The target is holo-[acyl-carrier-protein] synthase from Thermotogota.

Target sequence: MSKIGIDIVDMERLTPQMIDRIRMRVFSKSEIAEMEALKNPRRRIEYFAGRFAAKEAFFKALGIGIFNTVLDQVEVLADETGRPYLRVSEAVRSAYIGEYASCSVSISHDGSYAVAVVLLEK

Starting nanobody binder, numbered sequentially along its chain: QVQLQESGGGSVQPGGSLTLSCAASGYTKSILRMGWFRQAPGKENEGVAAINTRSGDTTYADSVKGRFTISRDNAKDTVYLRMNSLKPEDTAIYYCASVFGRTFTSSLADYWGQGTQVTVSS

Computed backbone of the complex, before any changes:
Amino acid sequence: MSKIGIDIVDMERLTPQMIDRIRMRVFSKSEIAEMEALKNPRRRIEYFAGRFAAKEAFFKALGIGIFNTVLDQVEVLADETGRPYLRVSEAVRSAYIGEYASCSVSISHDGSYAVAVVLLEK
Amino acid sequence: QVQLQESGGGSVQPGGSLTLSCAASGYTKSILRMGWFRQAPGKENEGVAAINTRSGDTTYADSVKGRFTISRDNAKDTVYLRMNSLKPEDTAIYYCASVFGRTFTSSLADYWGQGTQVTVSS
């Protein structure tokens, strides 16, 4: 049976100070490198919000509660065409994913909102 | 910036009750969830209860379900933790914290209160 998670982030809630404090606790070095390669400050905020929402959506799809989520153990990276994809740690794969054959993610932005959907399929 | 101020800690006998409060000030629109962590002597910090400041949805650690109630007063930007049926195991420093997103872990908390001691002893 497939599982789905969705999360939405209001970018108006984000301040530069918040992003600076939490990005290293949420994102991998690869994700930080992708974000810092974006020159436009607005695009960096969109990157942060979209990937944050995607990580939350991933753990929602797994049914993992808010006290037990480990956001830095799932990466949301861009492929060569710019499309987001998930890369999970072996710990998360072993503990929670098991027999899921694929993990798909989609991210959209409009106005002040970033929305992410994660689909887990067997 | 956000400042959080706890109050209401103290000493009680087992079976007693206390209500903690946490008043938020500053740019409180950035907060999505508020709640409490606690740290007992020699133990790691753990999430106790959290409330979504927009929806009112609440989440509790298993160890406190049925005994603790988190609530909010949106007019005052204040969150309350009513603790009933207190046990010696509930003895800890209780910290109010806020997070921008869904995940409520000590590594992702944006702002922290100063902590308030709760002691439950015979």

All structures and outcomes here are computed predictions that have not been tested experimentally.

What happens when the binder's CDR3 loop changes threonine 103 to tryptophan and phenylalanine 104 to valine? Thr103 hydrogen-bonds to target Glu56 and touches Thr69 and Leu71. Phe104 rests against target Ile66 and Phe67, pairing backbones with Ile66.

Result: Predicted binding is greatly reduced, and the starting design remains the baseline. The mutant cannot be reliably placed on the target. Crowding at 103 or loss of the ring at 104 could be responsible.

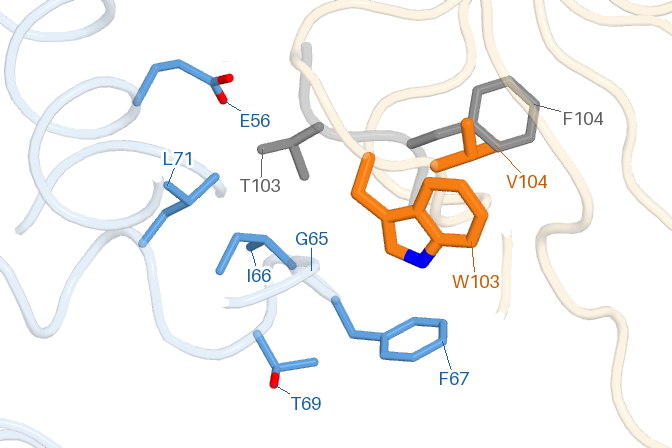
Threonine 103 to tryptophan and phenylalanine 104 to valine, with old side chains gray, new ones orange, and target residues including Glu56 and Phe67 blue. The close-ups each come from a single predicted structure, whose polar contacts are dashed; some don't hold up in repeat predictions, and the text doesn't count them.

In CDR1, Lys29 hydrogen-bonds through its backbone to target Arg13. What does changing lysine 29 to arginine do?

Result: Predicted binding is essentially unchanged, so lysine stays. Arg29 only grazes target Glu12 and Arg13, suggesting that the original bond contributes little.

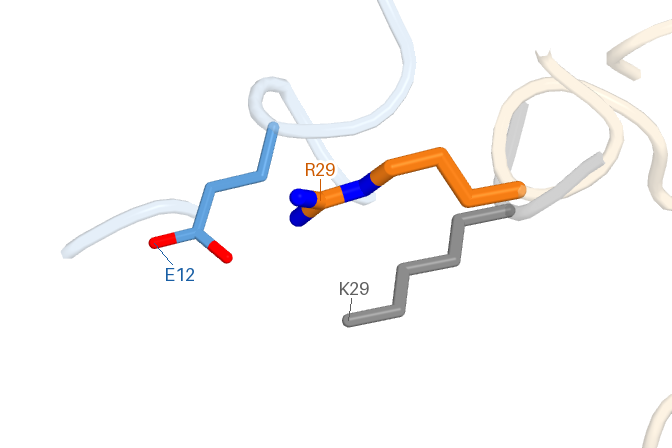
Lysine 29 to arginine, beside target Glu12.

How does a CDR3 mutant fare that changes alanine 109 to valine and aspartate 110 to leucine? Ala109 brushes target Arg25, while Asp110 forms a salt bridge with target Arg21.

Result: Predicted binding is improved, and this mutant becomes the baseline. Val109 has no lasting contact, but Leu110 lies against target Met18 and bonds to Arg21 through its backbone. Binder Phe100 trades contact with target Ile22 and Phe48 for Arg13. Covering a hydrophobic methionine may be worth more than the salt bridge, though neither change is tested alone.

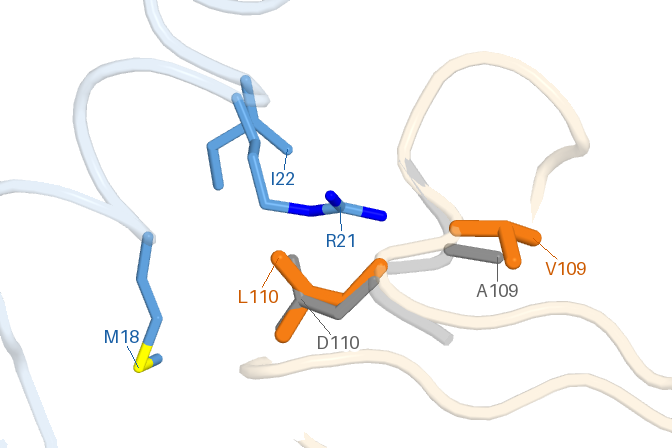
Alanine 109 to valine and aspartate 110 to leucine, with target Met18, Arg21 and Ile22.

What follows from changing alanine 50 to methionine in CDR2, together with valine 109 to tyrosine? Ala50 lightly touches target Ile66 and Phe67, and Val109 has no regular partner.

Result: The pair is expected to hurt badly and is dropped. Met50 presses on target Ile66, which binder Phe104 stops packing against, and Tyr109 skims target Arg25. Methionine may displace the Phe104 ring, but either change could contribute.

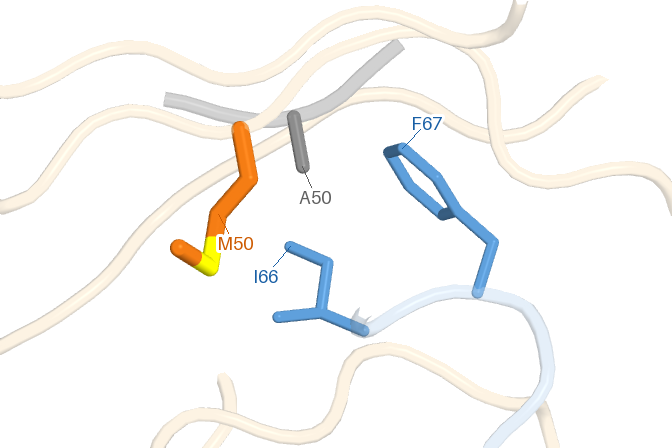
Alanine 50 to methionine, near target Ile66 and Phe67.

Phe100 in CDR3 nestles among target Val9, Arg13, Leu14, Met18 and Phe52. What is the effect of changing phenylalanine 100 to isoleucine?

Result: With predicted binding about the same, the baseline stands. Ile100 contacts target Ile22, Phe48 and Phe52, so this largely hydrophobic pocket seems to accept more than one nonpolar shape.

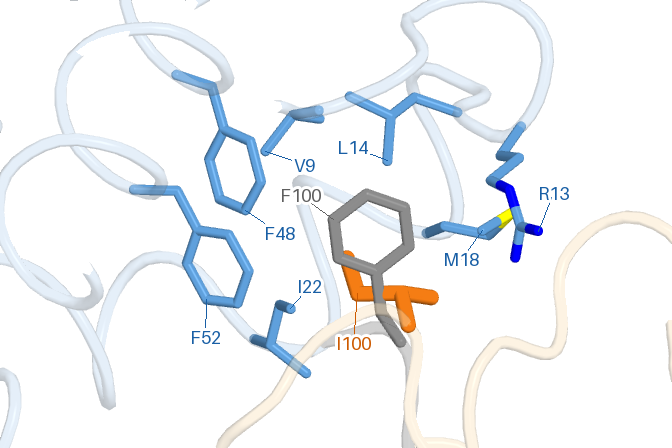
Phenylalanine 100 to isoleucine, among target residues including Ile22, Phe48 and Phe52.

What if CDR3 changes arginine 102 to asparagine and threonine 105 to valine? Arg102 forms a salt bridge with target Glu56, hydrogen-bonds to Thr69 and the Ile64 backbone, and lies along Lys60 and Ile66. Thr105 touches target Phe67.

Result: Predicted binding is roughly unchanged, and neither change is kept. Asn102 hydrogen-bonds to target Asp7 and Glu56, while Val105 still meets Phe67. The new polar contacts may offset the lost salt bridge.

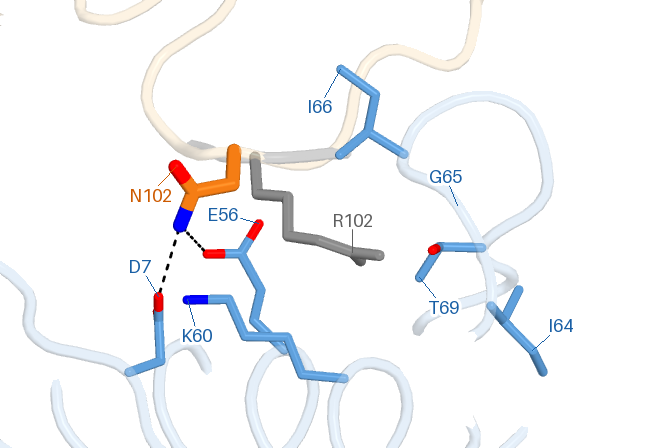
Arginine 102 to asparagine, with target Asp7, Glu56 and Lys60.

Ser30 in CDR1 touches target Met18 and makes a backbone bond to Arg13, while Phe104 sits on the target's Ile66–Phe67 loop. What comes of changing serine 30 to phenylalanine and phenylalanine 104 to tryptophan?

Result: Predicted binding is sharply reduced, so the baseline holds. Phe30 leans on target Arg13 instead of Met18. Trp104 keeps the old contacts, but binder Thr105 loses target Phe67. Either larger side chain might disturb the fit.

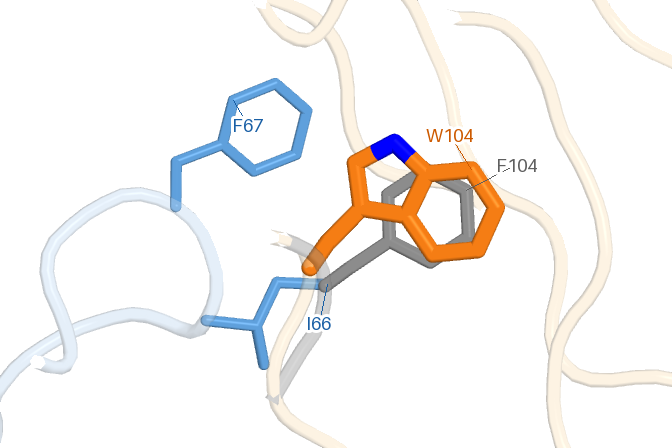
Phenylalanine 104 to tryptophan, beside target Ile66 and Phe67.

How does the binder respond to changing alanine 50 to isoleucine and leucine 110 to lysine? Ala50 grazes target Ile66 and Phe67, and Leu110 contacts target Met18 and Arg21.

Result: Together they are expected to hurt severely, and both are discarded. No reliable bound arrangement emerges, so contacts cannot explain the loss. Bulk at 50 and a positive charge near target Arg21 are both plausible causes.

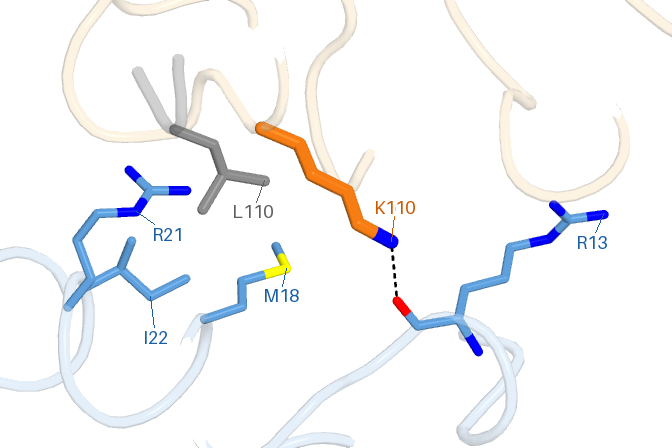
Leucine 110 to lysine, with target Met18, Arg21 and Ile22.

What about changing leucine 110 to isoleucine, at that same contact with target Met18 and Arg21?

Result: Predicted binding is effectively unchanged, and leucine is retained. Ile110 preserves both interactions, suggesting that hydrophobic character matters more here than exact branching.

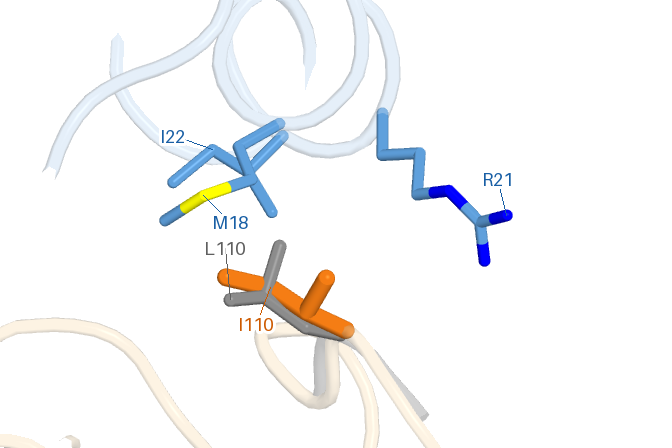
Leucine 110 to isoleucine, near target Met18 and Arg21.

Val109 makes no persistent contact with the target. What does changing valine 109 to tyrosine do by itself?

Result: It is expected to hurt, so valine stays. Tyr109 scarcely reaches target Arg25, while binder Phe100 and Leu108 lose their packing against Arg13 and Arg25, respectively. The ring may unsettle CDR3. The loss is milder than with Met50 alongside, implying that methionine adds harm in that pair.

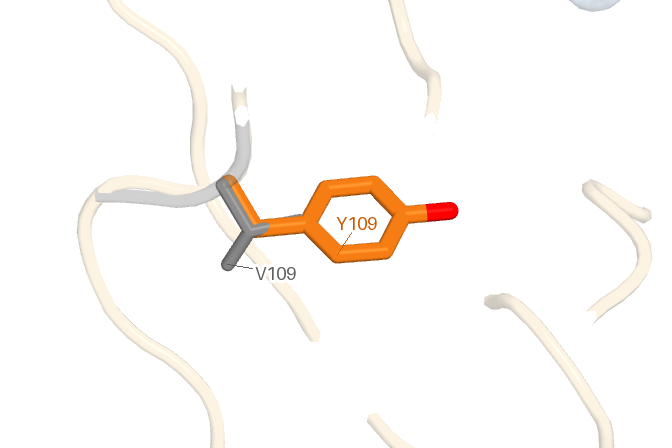
Valine 109 to tyrosine, with no target residue close enough to show.

What happens on changing phenylalanine 100 to aspartate, where the ring meets target Val9, Arg13, Leu14, Met18 and Phe52?

Result: Predicted binding is reduced, and the mutant is set aside. Asp100 keeps only target Met18. Unlike isoleucine, a short charged side chain probably fills the pocket poorly and is costly to remove from water.

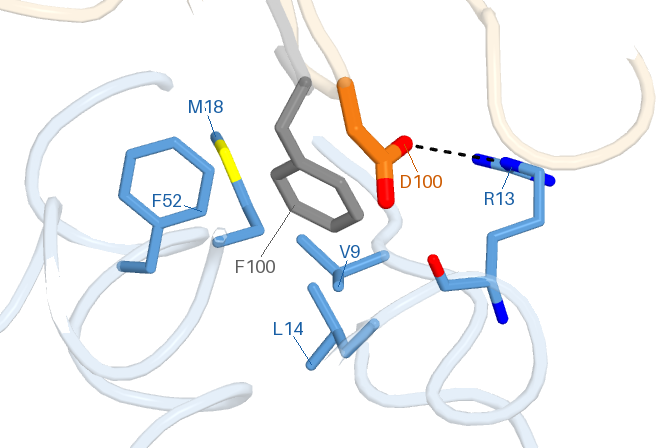
Phenylalanine 100 to aspartate, with target Leu14, Met18 and Phe52.

Arg102 makes polar contacts with target Glu56, Ile64 and Thr69. How does changing arginine 102 to valine turn out?

Result: The change is expected to hurt and is not kept. Val102 retains the backbone bond to target Glu56 and touches Glu56 and Lys60. Its side chain cannot hydrogen-bond as arginine and asparagine do, which likely explains the difference.

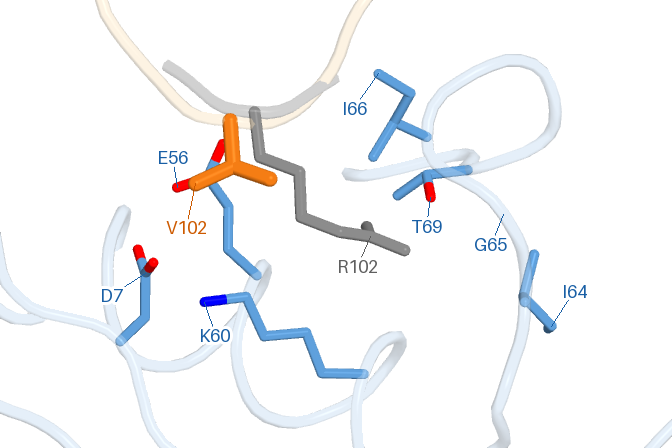
Arginine 102 to valine, near target Glu56, Lys60 and Thr69.

What is the effect of changing threonine 103 to serine? Thr103 bonds to target Glu56 through both backbone and side chain, and sits against Thr69 and Leu71.

Result: Predicted binding is improved, and Ser103 joins the baseline. It preserves the bonding to target Glu56 and adds a hydrogen bond to Thr69, which binder Arg102 gives up. The Val109 backbone also bonds to target Arg25. Removing a methyl group may let the hydroxyl settle better into a tight polar site.

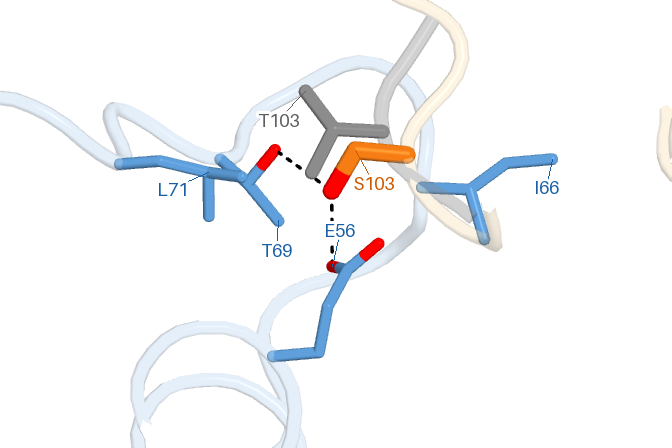
Threonine 103 to serine, with target Glu56, Thr69 and Leu71.

In this baseline, Ser30 rests against target Met18. What does changing serine 30 to aspartate do?

Result: Predicted binding is much the same, so serine remains. Asp30 touches target Arg13 instead, without forming a salt bridge, in what appears to be an even trade.

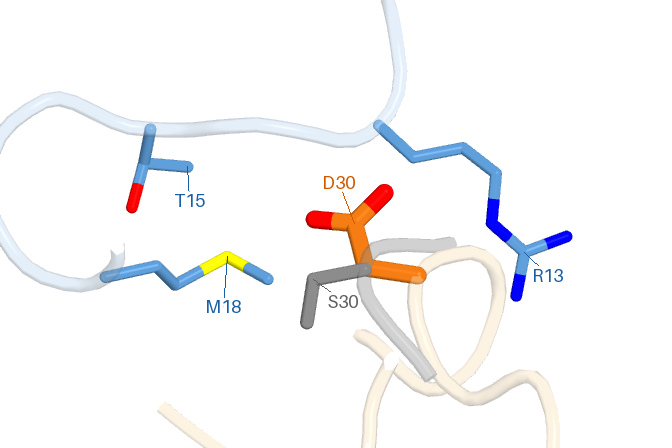
Serine 30 to aspartate, near target Arg13, Thr15 and Met18.

What if the binder changes isoleucine 31 to glutamate in CDR1 and serine 107 to glutamate in CDR3? Their backbones hydrogen-bond to target Arg13 and Arg25, respectively.

Result: The pair leaves predicted binding about unchanged and is not adopted. Glu31 loses steady contact, while Glu107 keeps its bond but approaches the like charge of target Asp72. Binder Leu108 gains contact with target Phe52, which may compensate.

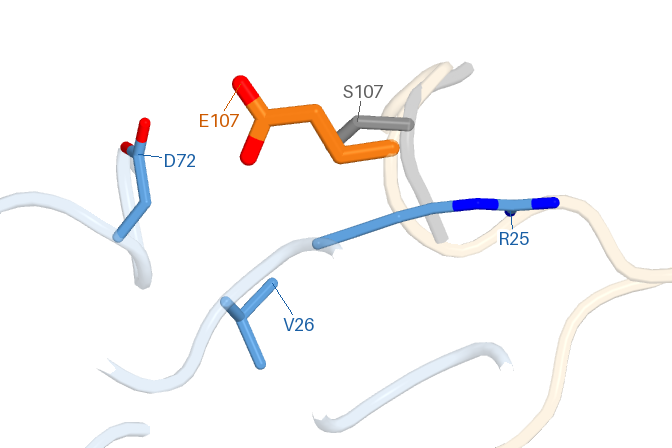
Serine 107 to glutamate, with target Arg25, Val26 and Asp72.

Tyr27 in CDR1 skims target Glu12 and Thr15, and Thr105 lies against target Phe67. What follows from changing tyrosine 27 to arginine and threonine 105 to tyrosine?

Result: Predicted binding is strongly reduced, leaving the baseline in place. Arg27 finds no stable partner, and Tyr105 only brushes target Ile66, Phe67 and Thr69. A large ring may fit poorly where threonine or valine sits snugly, although Arg27 may share the blame.

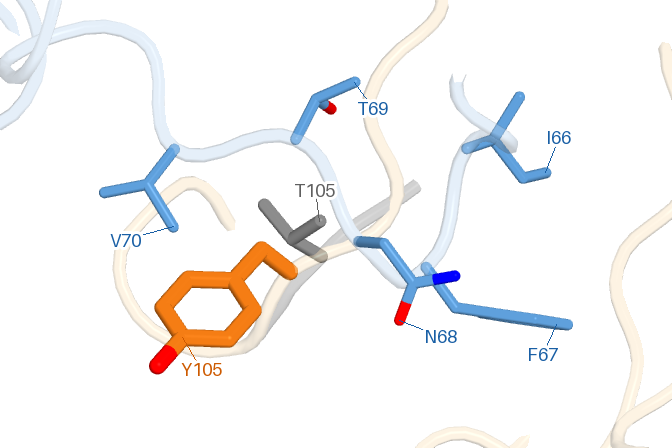
Threonine 105 to tyrosine, beside target Ile66, Phe67 and Thr69.

How does a mutant fare that changes leucine 32 to tyrosine in CDR1 and leucine 108 to threonine in CDR3? Leu32 just reaches target Arg13, and Leu108 contacts target Leu71.

Result: The pair is expected to help, and both enter the baseline. Tyr32 lies against target Arg13 and hydrogen-bonds to the Asp10 backbone. Thr108 meets target Phe52, while binder Ser106 and Ser107 gain contacts with Arg25. The benefit could come from tyrosine's reach, a closer CDR3 fit, or both.

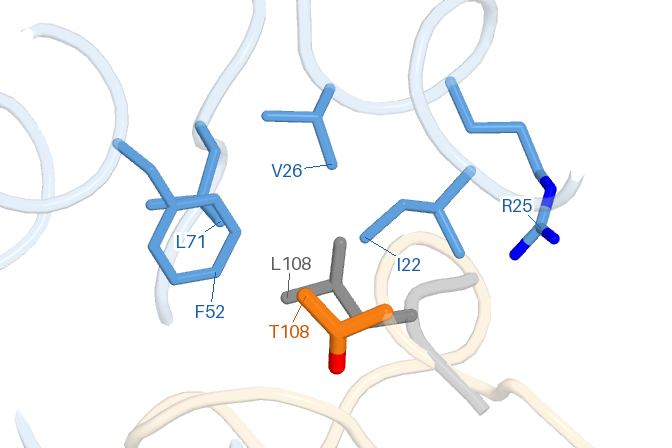
Leucine 108 to threonine, with target Arg25, Phe52 and Leu71.

What comes of changing serine 103 to threonine and phenylalanine 104 to aspartate? Ser103 hydrogen-bonds to target Glu56 and Thr69, and Phe104 covers target Ile66 and Phe67.

Result: Predicted binding is greatly reduced, and the mutant is rejected. It has no dependable placement on the target. Threonine undoes an earlier gain but allows a bound structure in previous baselines, so a charge facing the hydrophobic loop is the likelier main cause, though it is not tested alone.

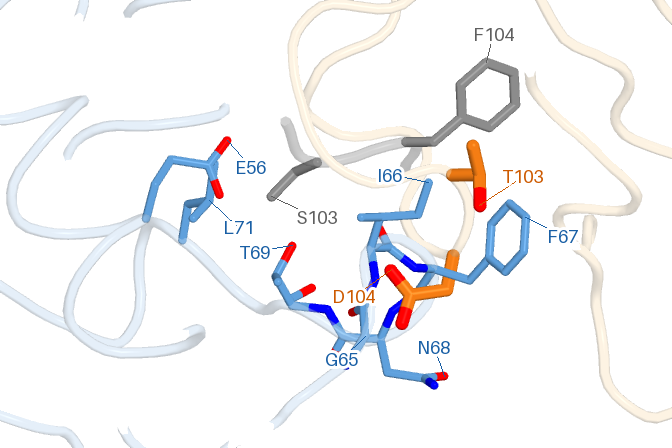
Serine 103 to threonine and phenylalanine 104 to aspartate, overlaid on the baseline's pose near target Glu56, Ile66 and Phe67.

The best design carries leucine 32 to tyrosine, threonine 103 to serine, leucine 108 to threonine, alanine 109 to valine and aspartate 110 to leucine. Its predicted binding is greatly improved over the start, and its interface is modelled with confidence.

Final sequence: QVQLQESGGGSVQPGGSLTLSCAASGYTKSIYRMGWFRQAPGKENEGVAAINTRSGDTTYADSVKGRFTISRDNAKDTVYLRMNSLKPEDTAIYYCASVFGRSFTSSTVLYWGQGTQVTVSS

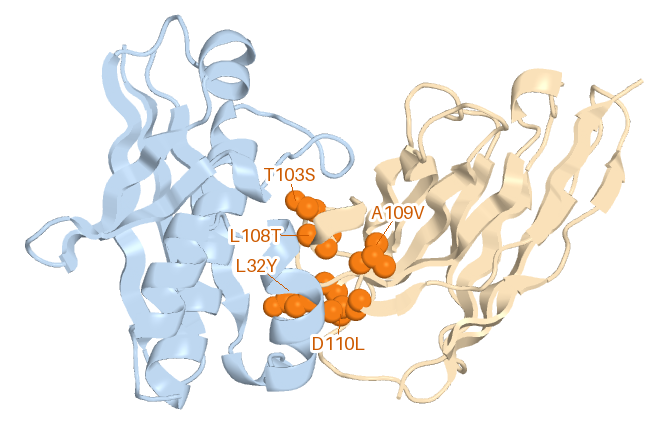
The final complex, with the target pale blue, the binder pale orange and side chains that differ from the start as orange spheres.

Against this target, the predictions favor an interface carried mainly by CDR3. They favor hydrophobic side chains at binder position 100, in the pocket around target Met18 and Phe52, and at 110, against Met18. Isoleucine is tolerated at either. Near target Glu56 they favor hydrogen-bonding side chains: arginine or perhaps asparagine at 102, and serine at 103.

The target's Ile66–Phe67 loop appears best matched by Phe104, with compact neighbors at 50 and 105, though that evidence comes from paired changes. Tyr32, facing target Asp10 and Arg13, is favored together with Thr108, in a CDR3 stretch whose backbone holds target Arg25.

The predictions argue against aspartate at 100, valine at 102 and tyrosine at 109. Less certainly, they discourage replacing Phe104, adding bulk at 50 or 105, and placing tryptophan at 103 or lysine at 110.